Engineer: The target is a SWIM-type domain-containing protein from an uncultured Caudovirales phage, and the sequence may be one domain of a larger protein. The binder is a nanobody of 119 residues.
Target sequence: MKGAPSMPDWRTLQLFLENDGVHEVEADSEDYQKMRCTCPMYKSGRRCKHMRYVRKRLEENGGTYSIQIPSEVADDVVVSAMKDPAVFRQFIIDHAKIEVIE
Starting nanobody, the first parent: EVQLVESGGGVVQPGGSLRLSCAASGSVYRIYFMAWYRQAPGKQRELVALISSSGAIISADSVKGRFTISRVNAKDTVYLQMNSLRPEDTALYYCYMDEPGEDGPEQYWGQGTLVTVSS

Modelled complex:
């Protein structure tokens, strides 16, 4: 395999509450067509419901993912959290809607 | 490396109360959140309540108003205060923790503590 890939800069897009724990879909910050999920279905090489959910929302929004955040969260807090993946993930856990899909 | 130890389970009559605790031991980095799950006989495991390190809380609809999750930051300990217990709350209760790891977030489960609600 040639053309060694650059290391993705994974950013949390959406958390999901499942019976076997919390899973998430992440995208590369430089190429959001590169996505992955932490769930067992995706890790086994199969297409999972979480990825279908995120892709559908991306298509509906013209290629961007809209993270729902309460309006009282200041814009500078959001911008600061986006600088670091771990800080951003904590921000998502604290403020964003966590989905349950069937 | 990280180990979660639950305690506080037992047998209680309907309408009674119990308080579960879960302590993390071993080397921990910074916790994203801690949570309680439960699994009743013949049922799938389900989330009961989750508390983030900043204090944000999510609870299952079936326990809202009856169960309260809380945590003590200095001790990496989470509690579940269970009031107005019902027979359908009978289950094995598991502690769950999510923290940063070298290769992304890492998750840990406790062994479980049994709660039995019966007259």
């Amino acid at each position: 395999m040639k053309g060694a890939p650059s290391m993705p800069d994974w950013r949390t897009l959406q958390l999901f509450l499942e019976n076997d724990g919390v899973h998430e879909v992440e995208a590369d910050s430089e190429d959001y067509q590169k996505m992955r999920c932490t769930c067992p279905m995706y890790k086994s090489g199969r297409r999972c419901k979480h990825m279908r959910y995120v892709r559908k929302r991306l298509e509906e929004n013209g290629g961007t993912y809209s993270i729902q955040i309460p309006s009282e969260v200041a814009d500078d807090v959001v911008v600061s959290a986006m600088k670091d993946p771990a800080v951003f993930r904590q921000f998502i856990i604290d403020h964003a809607k966590i989905e349950v899909i069937e | 490396e990280v180990q979660l130890v639950e305690s506080g389970g037992g047998v209680v009559q309907p309408g009674g109360s119990l308080r579960l605790s879960c302590a993390a031991s071993g080397s921990v980095y910074r916790i994203y959140f801690m949570a309680w799950y439960r699994q009743a006989p013949g049922k799938q495991r389900e989330l009961v309540a989750l508390i983030s390190s900043s204090g944000a809380i999510i609870s299952a609809d079936s326990v809202k108003g009856r169960f309260t999750i809380s945590r003590v930051n200095a001790k990496d300990t989470v509690y579940l205060q269970m009031n107005s217990l019902r027979p359908e709350d009978t289950a094995l209760y598991y502690c769950y923790m999510d923290e940063p790891g070298e290769d992304g977030p890492e998750q840990y489960w406790g062994q479980g503590t049994l709660v039995t609600v019966s007259s």
Where does the nanobody sit?

Analyst: On a mixed surface. Target strand residues L15, L17 and V22 and helix residue I93 offer nonpolar contact, with I98 nearby. Around them lie charged E24, R89 and D94, polar Q90, and the E18–G21 loop. Numbering simply counts along each chain. Every structure and binding effect discussed here is computed; none has been measured.

Engineer: The first mutant is L50K + I58V + P105E. In the parent, binder L50 lightly meets target L17 and V22, I58 rests against L17 and I98, and P105 lightly meets E24 and R89. What happens?

Analyst: Predicted binding is strongly reduced, so the parent stays. The model finds no reliable placement, leaving no new contacts to read. One plausible factor is the charge of K50 near nonpolar L17 and V22, but the three replacements cannot be separated.

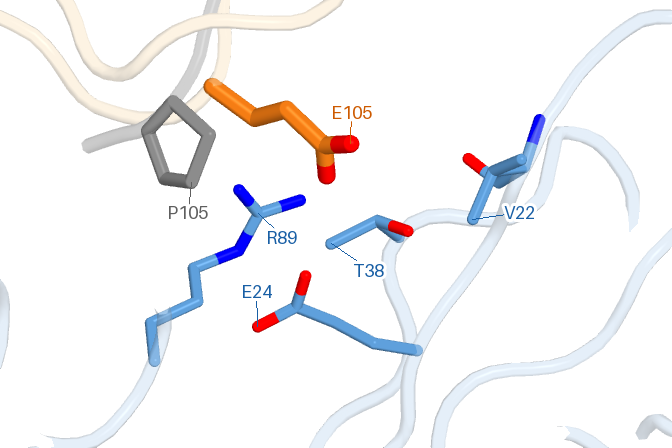
Close-up of P105E laid onto the parent's pose, with the old side chain gray, the new one orange and target residues V22, E24, T38 and R89 blue. The close-ups each come from a single predicted structure, whose polar contacts are dashed; a bond that most other predictions lack is treated as absent in the text.

Engineer: Next, R30N + S52N + Y96V. Binder R30 hydrogen-bonds to target Q90, S52 lightly meets I93, and Y96 lies against G21 and V22 while its side chain hydrogen-bonds to the backbone of V22.

Analyst: This mutant is predicted to be strongly deleterious, and the parent is kept. Its position on the target is too uncertain to assign contacts. V96 has neither an aromatic ring nor a hydrogen-bonding side chain, which may contribute.

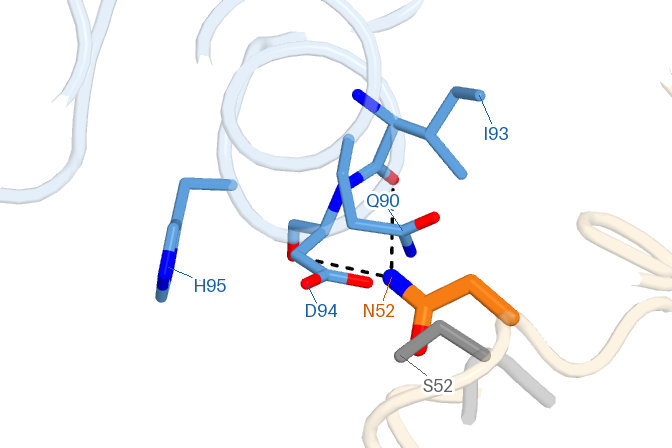
Close-up of S52N with target residues Q90, I93, D94 and H95.

Engineer: What about R30L + Y32M + F33R? Binder R30 bonds to target Q90, Y32 covers R89, Q90 and I93, and F33 sits against V22 and I93.

Analyst: A large drop in predicted binding, with the parent unchanged. Again the modelled complex is not dependable enough to show new contacts. F33R brings a positive charge to a spot beside nonpolar V22 and I93, a likely mismatch, though not an isolated one.

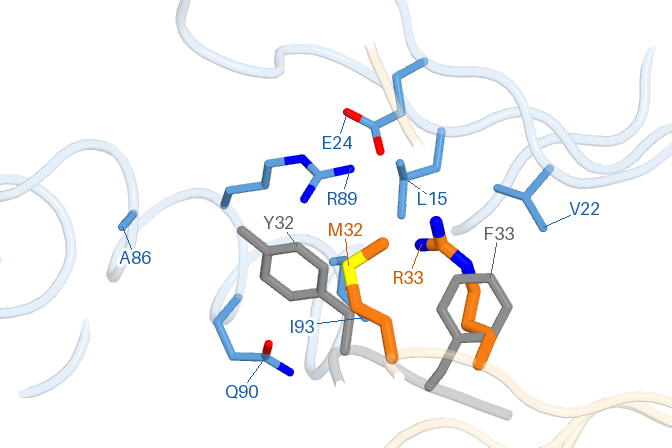
Close-up of F33R and Y32M with target residues L15, V22, E24, A86, R89, Q90 and I93.

Engineer: A milder set at position 33, then: F33Y + L50S + S52N. The old binder residues are F33 against target V22 and I93, L50 loosely near L17 and V22, and S52 loosely near I93.

Analyst: Predicted binding is again much reduced, and the parent carries on. No trustworthy contacts emerge. L50S swaps a nonpolar side chain for a small polar one near L17 and V22, which probably suits them less.

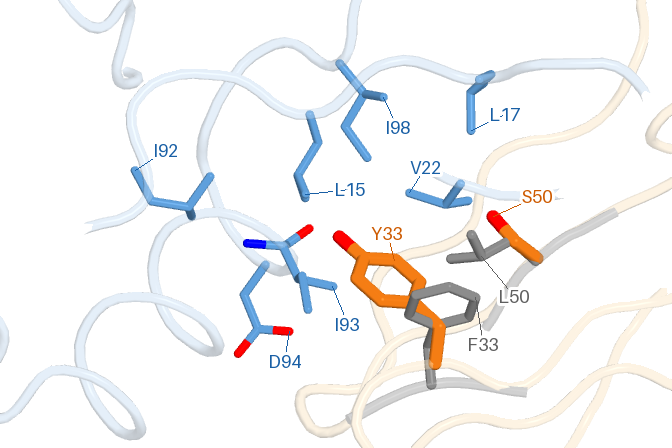
Close-up of F33Y and L50S laid onto the parent's pose, with target residues L15, L17, V22, I92, I93, D94 and I98.

Engineer: Consider Y32L + S52D + D98S. Binder Y32 covers target R89, Q90 and I93, S52 lightly meets I93, and D98 has no steady contact.

Analyst: The combination is predicted to be strongly deleterious; the parent remains. The interface cannot be resolved with confidence. D52 would add a negative charge near I93, whose neighbor in sequence is acidic D94, so repulsion is a possible cause.

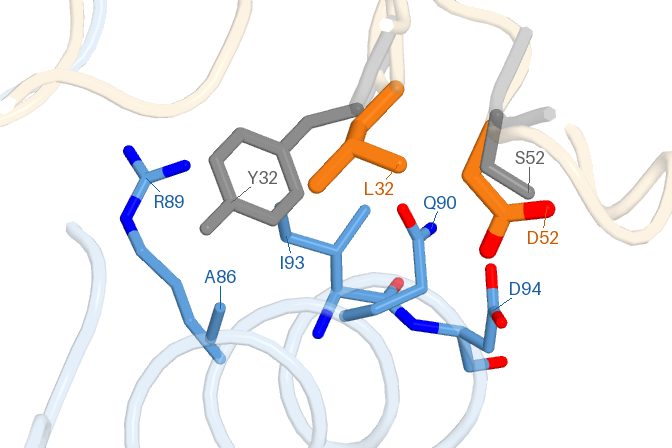
Close-up of Y32L and S52D laid onto the parent's pose, with target residues A86, R89, Q90, I93 and D94.

Engineer: And R30N + Y32S + A56V? Binder R30 bonds to target Q90, Y32 spans R89, Q90 and I93, and A56 touches nothing steadily.

Analyst: Predicted binding falls sharply, so this mutant is set aside. Its contacts are unreadable too. N30 is shorter than arginine and uncharged, so a weaker hold on Q90 is plausible, but the loss of Y32 is mixed in.

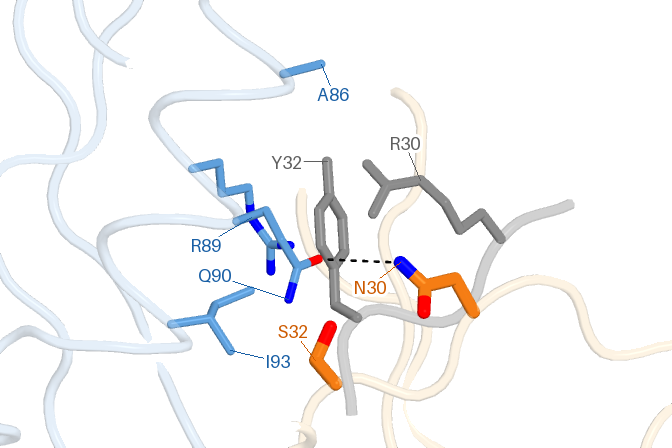
Close-up of Y32S and R30N with target residues A86, R89, Q90 and I93.

Engineer: Now Y32D + I58R, from the same parent. Binder Y32 covers target R89, Q90 and I93; I58 rests against L17 and I98.

Analyst: Predicted binding is improved, and this mutant becomes the parent. D32 forms a salt bridge with target R89 and still touches I93. The R58 side chain hydrogen-bonds to the backbone of A96 and keeps contact with I98. Elsewhere, the backbone of binder D103 gains a hydrogen bond to K43. The opposite charges of D32 and R89 likely help, though the two replacements are not tested apart.

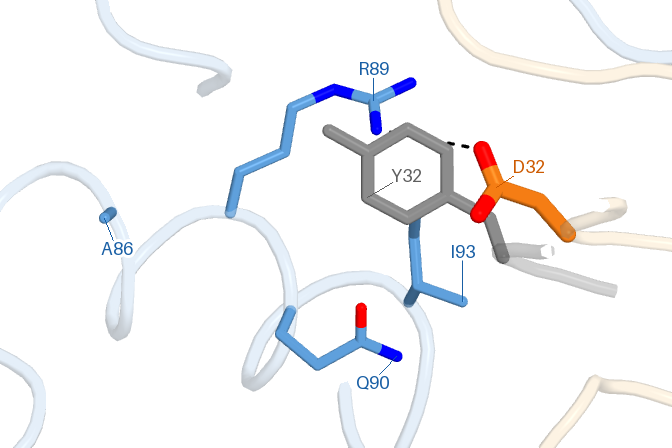
Close-up of Y32D with target residues A86, R89, Q90 and I93.

Engineer: On that new parent, Y96H + D98Y. Binder Y96 sits against target G21 and its side chain bonds to the backbone of V22; D98 only grazes V22.

Analyst: The pair is predicted to be beneficial and is carried forward. H96 keeps G21 but loses the bond to V22. Y98 lies against V22 and hydrogen-bonds to E24, so its mix of ring and polar group plausibly suits this spot. Contacts shift elsewhere: binder S52 now bonds to D94, A56 touches D94, and R58 also bonds to the backbone of I93, while Y37 and the backbone of R45 lose contacts in the E18–N19 loop.

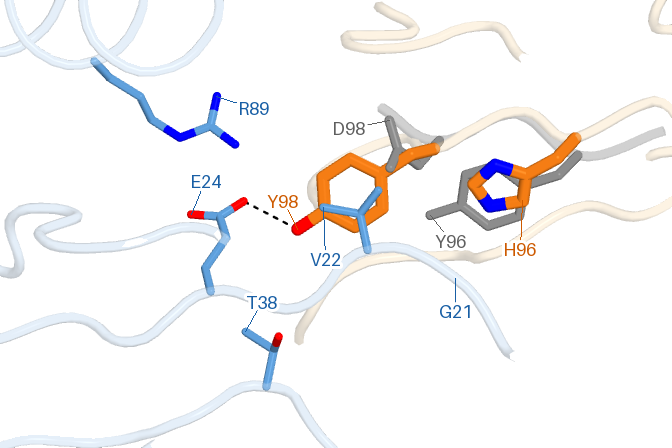
Close-up of D98Y and Y96H with target residues G21, V22, E24, T38 and R89.

Engineer: Does S54N + Y98Q + P100Y change that? Binder S54 bonds to target D94, Y98 contacts V22 and bonds to E24, and P100 touches R89.

Analyst: Predicted binding is essentially unchanged, so the parent stays. N54 keeps its bond to D94, Y100 still meets R89, and Q98 trades the E24 bond for one to the backbone of V22. Binder L50 gains I98, while F33 loses L15 and Q107 loses G21 and V22. These gains and losses may roughly cancel.

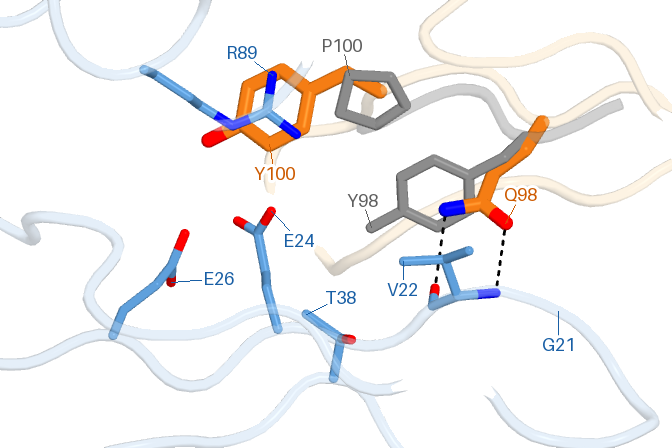
Close-up of Y98Q and P100Y with target residues G21, V22, E24, E26, T38 and R89.

Engineer: Try F33I + Y98R. Binder F33 now reaches target L15, V22, I93 and I98; Y98 contacts V22 and bonds to E24.

Analyst: This one is predicted to be neutral, and the parent is retained. I33 keeps only V22 and I93. R98 makes a salt bridge with E24 and bonds to the backbone of V22, but sits near R89, another positive charge. That crowding may offset the salt bridge. Binder Q107 also loses G21.

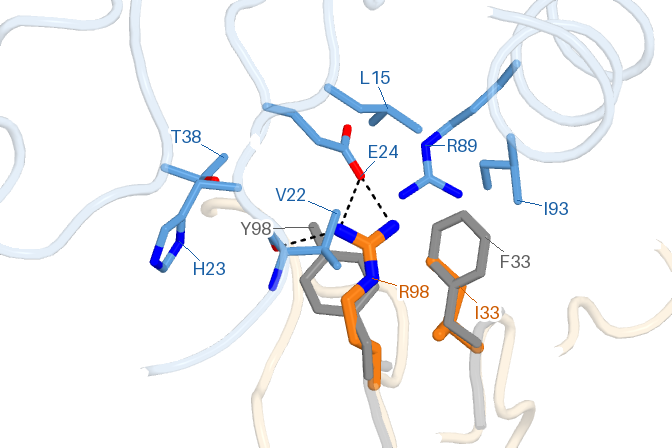
Close-up of Y98R and F33I with target residues L15, V22, H23, E24, T38, R89 and I93.

Engineer: How about A56I + R58K? Binder A56 touches target D94; R58 bonds to the backbone of I93 and A96 and rests against I98.

Analyst: Predicted binding is reduced, and the parent holds. I56 still meets D94, but K58 keeps only I98. The lost backbone bonds are a reasonable suspect, although A56I came along with them.

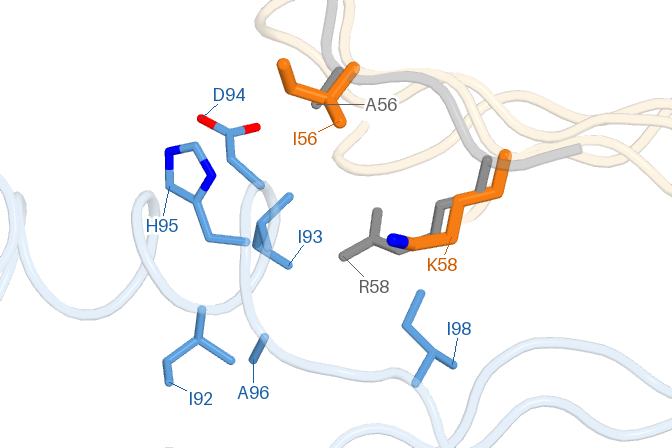
Close-up of R58K and A56I with target residues I92, I93, D94, H95, A96 and I98.

Engineer: Next is L50W + S52V + S53T. Binder L50 lightly meets target V22 and I98, S52 bonds to D94, and S53 bonds to Q90.

Analyst: It is predicted to be strongly deleterious, so nothing carries over. The model gives no firm binding position. V52 cannot make a side-chain hydrogen bond to D94, which may be part of the problem.

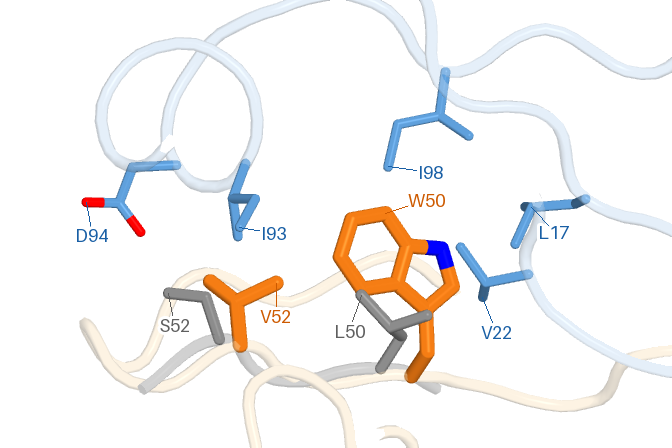
Close-up of S52V and L50W with target residues L17, V22, I93, D94 and I98.

Engineer: Y98Q returns, now as Y98Q + D103Y. Binder Y98 contacts target V22 and bonds to E24; D103 only brushes K43.

Analyst: Predicted binding is reduced, and the parent is kept. Q98 again swaps E24 for the backbone of V22, and the backbone of Y103 bonds to K43. Binder Y37 regains N19, but Q107 loses G21 and V22. Losing the acidic side chain near K43 may hurt, yet the contacts do not settle it.

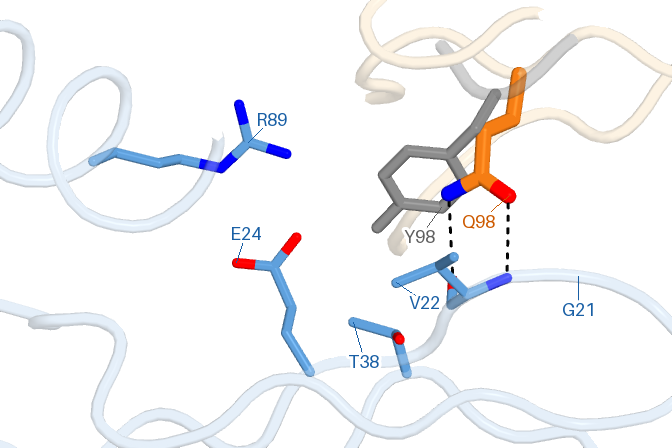
Close-up of Y98Q with target residues G21, V22, E24, T38 and R89.

Engineer: What does A56I + E99K + P100L do? Binder A56 touches target D94, E99 has no steady contact, and P100 touches R89.

Analyst: Predicted binding is improved, making this mutant the parent. I56 still meets D94 and K99 still touches nothing steadily. L100 reaches E24 as well as R89, so its larger side chain may help, but no single replacement can claim the gain.

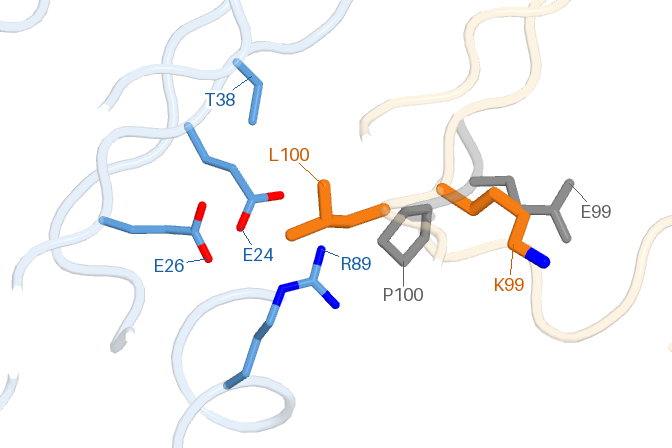
Close-up of P100L and E99K with target residues E24, E26, T38 and R89.

Engineer: From there, F33I + I56N. Binder F33 meets target L15, V22, I93 and I98; I56 meets D94.

Analyst: Predicted binding drops sharply, and the parent stands. Here the contacts are readable: I33 loses L15 and I98, while N56 still meets D94. Reduced nonpolar contact at position 33 probably matters, but it hardly explains so large a fall, since F33I was neutral alongside Y98R.

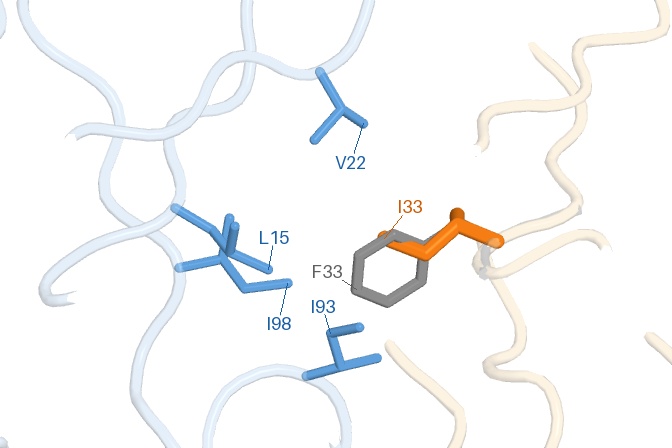
Close-up of F33I with target residues L15, V22, I93 and I98.

Engineer: And S54Y + H96E? Binder S54 bonds to target D94, and H96 sits against G21.

Analyst: The mutant is predicted to be strongly deleterious and is not adopted. No contacts can be assigned reliably. Y54 is far bulkier than serine, which may not fit beside D94; the smaller N54 was tolerated in an earlier mutant.

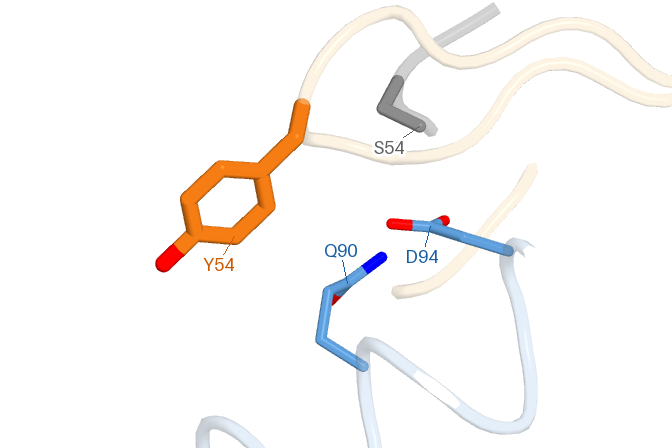
Close-up of S54Y with target residues Q90 and D94.

Engineer: Which design is best overall?

Analyst: The parent that came from A56I + E99K + P100L. Its predicted binding is far better than the start's, and it carries Y32D, I58R, Y96H, D98Y, A56I, E99K and P100L.
Final nanobody: EVQLVESGGGVVQPGGSLRLSCAASGSVYRIDFMAWYRQAPGKQRELVALISSSGIIRSADSVKGRFTISRVNAKDTVYLQMNSLRPEDTALYYCHMYKLGEDGPEQYWGQGTLVTVSS

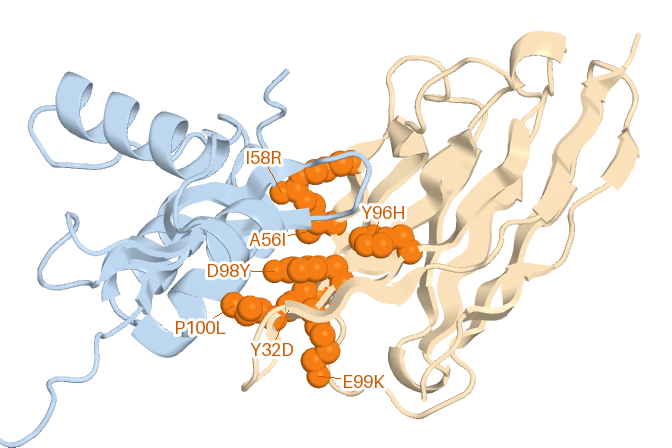
The whole final complex, with the target pale blue, the binder pale orange and the side chains that differ from the start shown as orange spheres.

Engineer: So what does this target want from a binder?

Analyst: The predictions favor an acid at binder position 32, paired with target R89; the sets with methionine, leucine or serine there all fare badly. Position 33 favors a large nonpolar side chain against L15, V22, I93 and I98. Arginine and tyrosine appear only in failing sets, and isoleucine gives mixed results.

Near D94 and Q90, small polar side chains look best: serines at 52, 53 and 54, with asparagine tolerated at 54. Arginine at 58 is favored for reaching the backbone of I93 and A96, and lysine looks weaker. Isoleucine at 56 is compatible with a good design, but its own effect is unproven.

In CDR3, histidine at 96 fits beside G21, and tyrosine at 98 serves both V22 and E24. Glutamine or arginine at 98 can hold level, but neither improves the prediction. Leucine at 100 is a sensible choice near E24 and R89.

The predictions advise against changing L50 to lysine, serine or tryptophan, adding an acid at 52, or placing bulk at 54. Most of these replacements were tested in groups, so each is a lead to test singly, not a settled rule.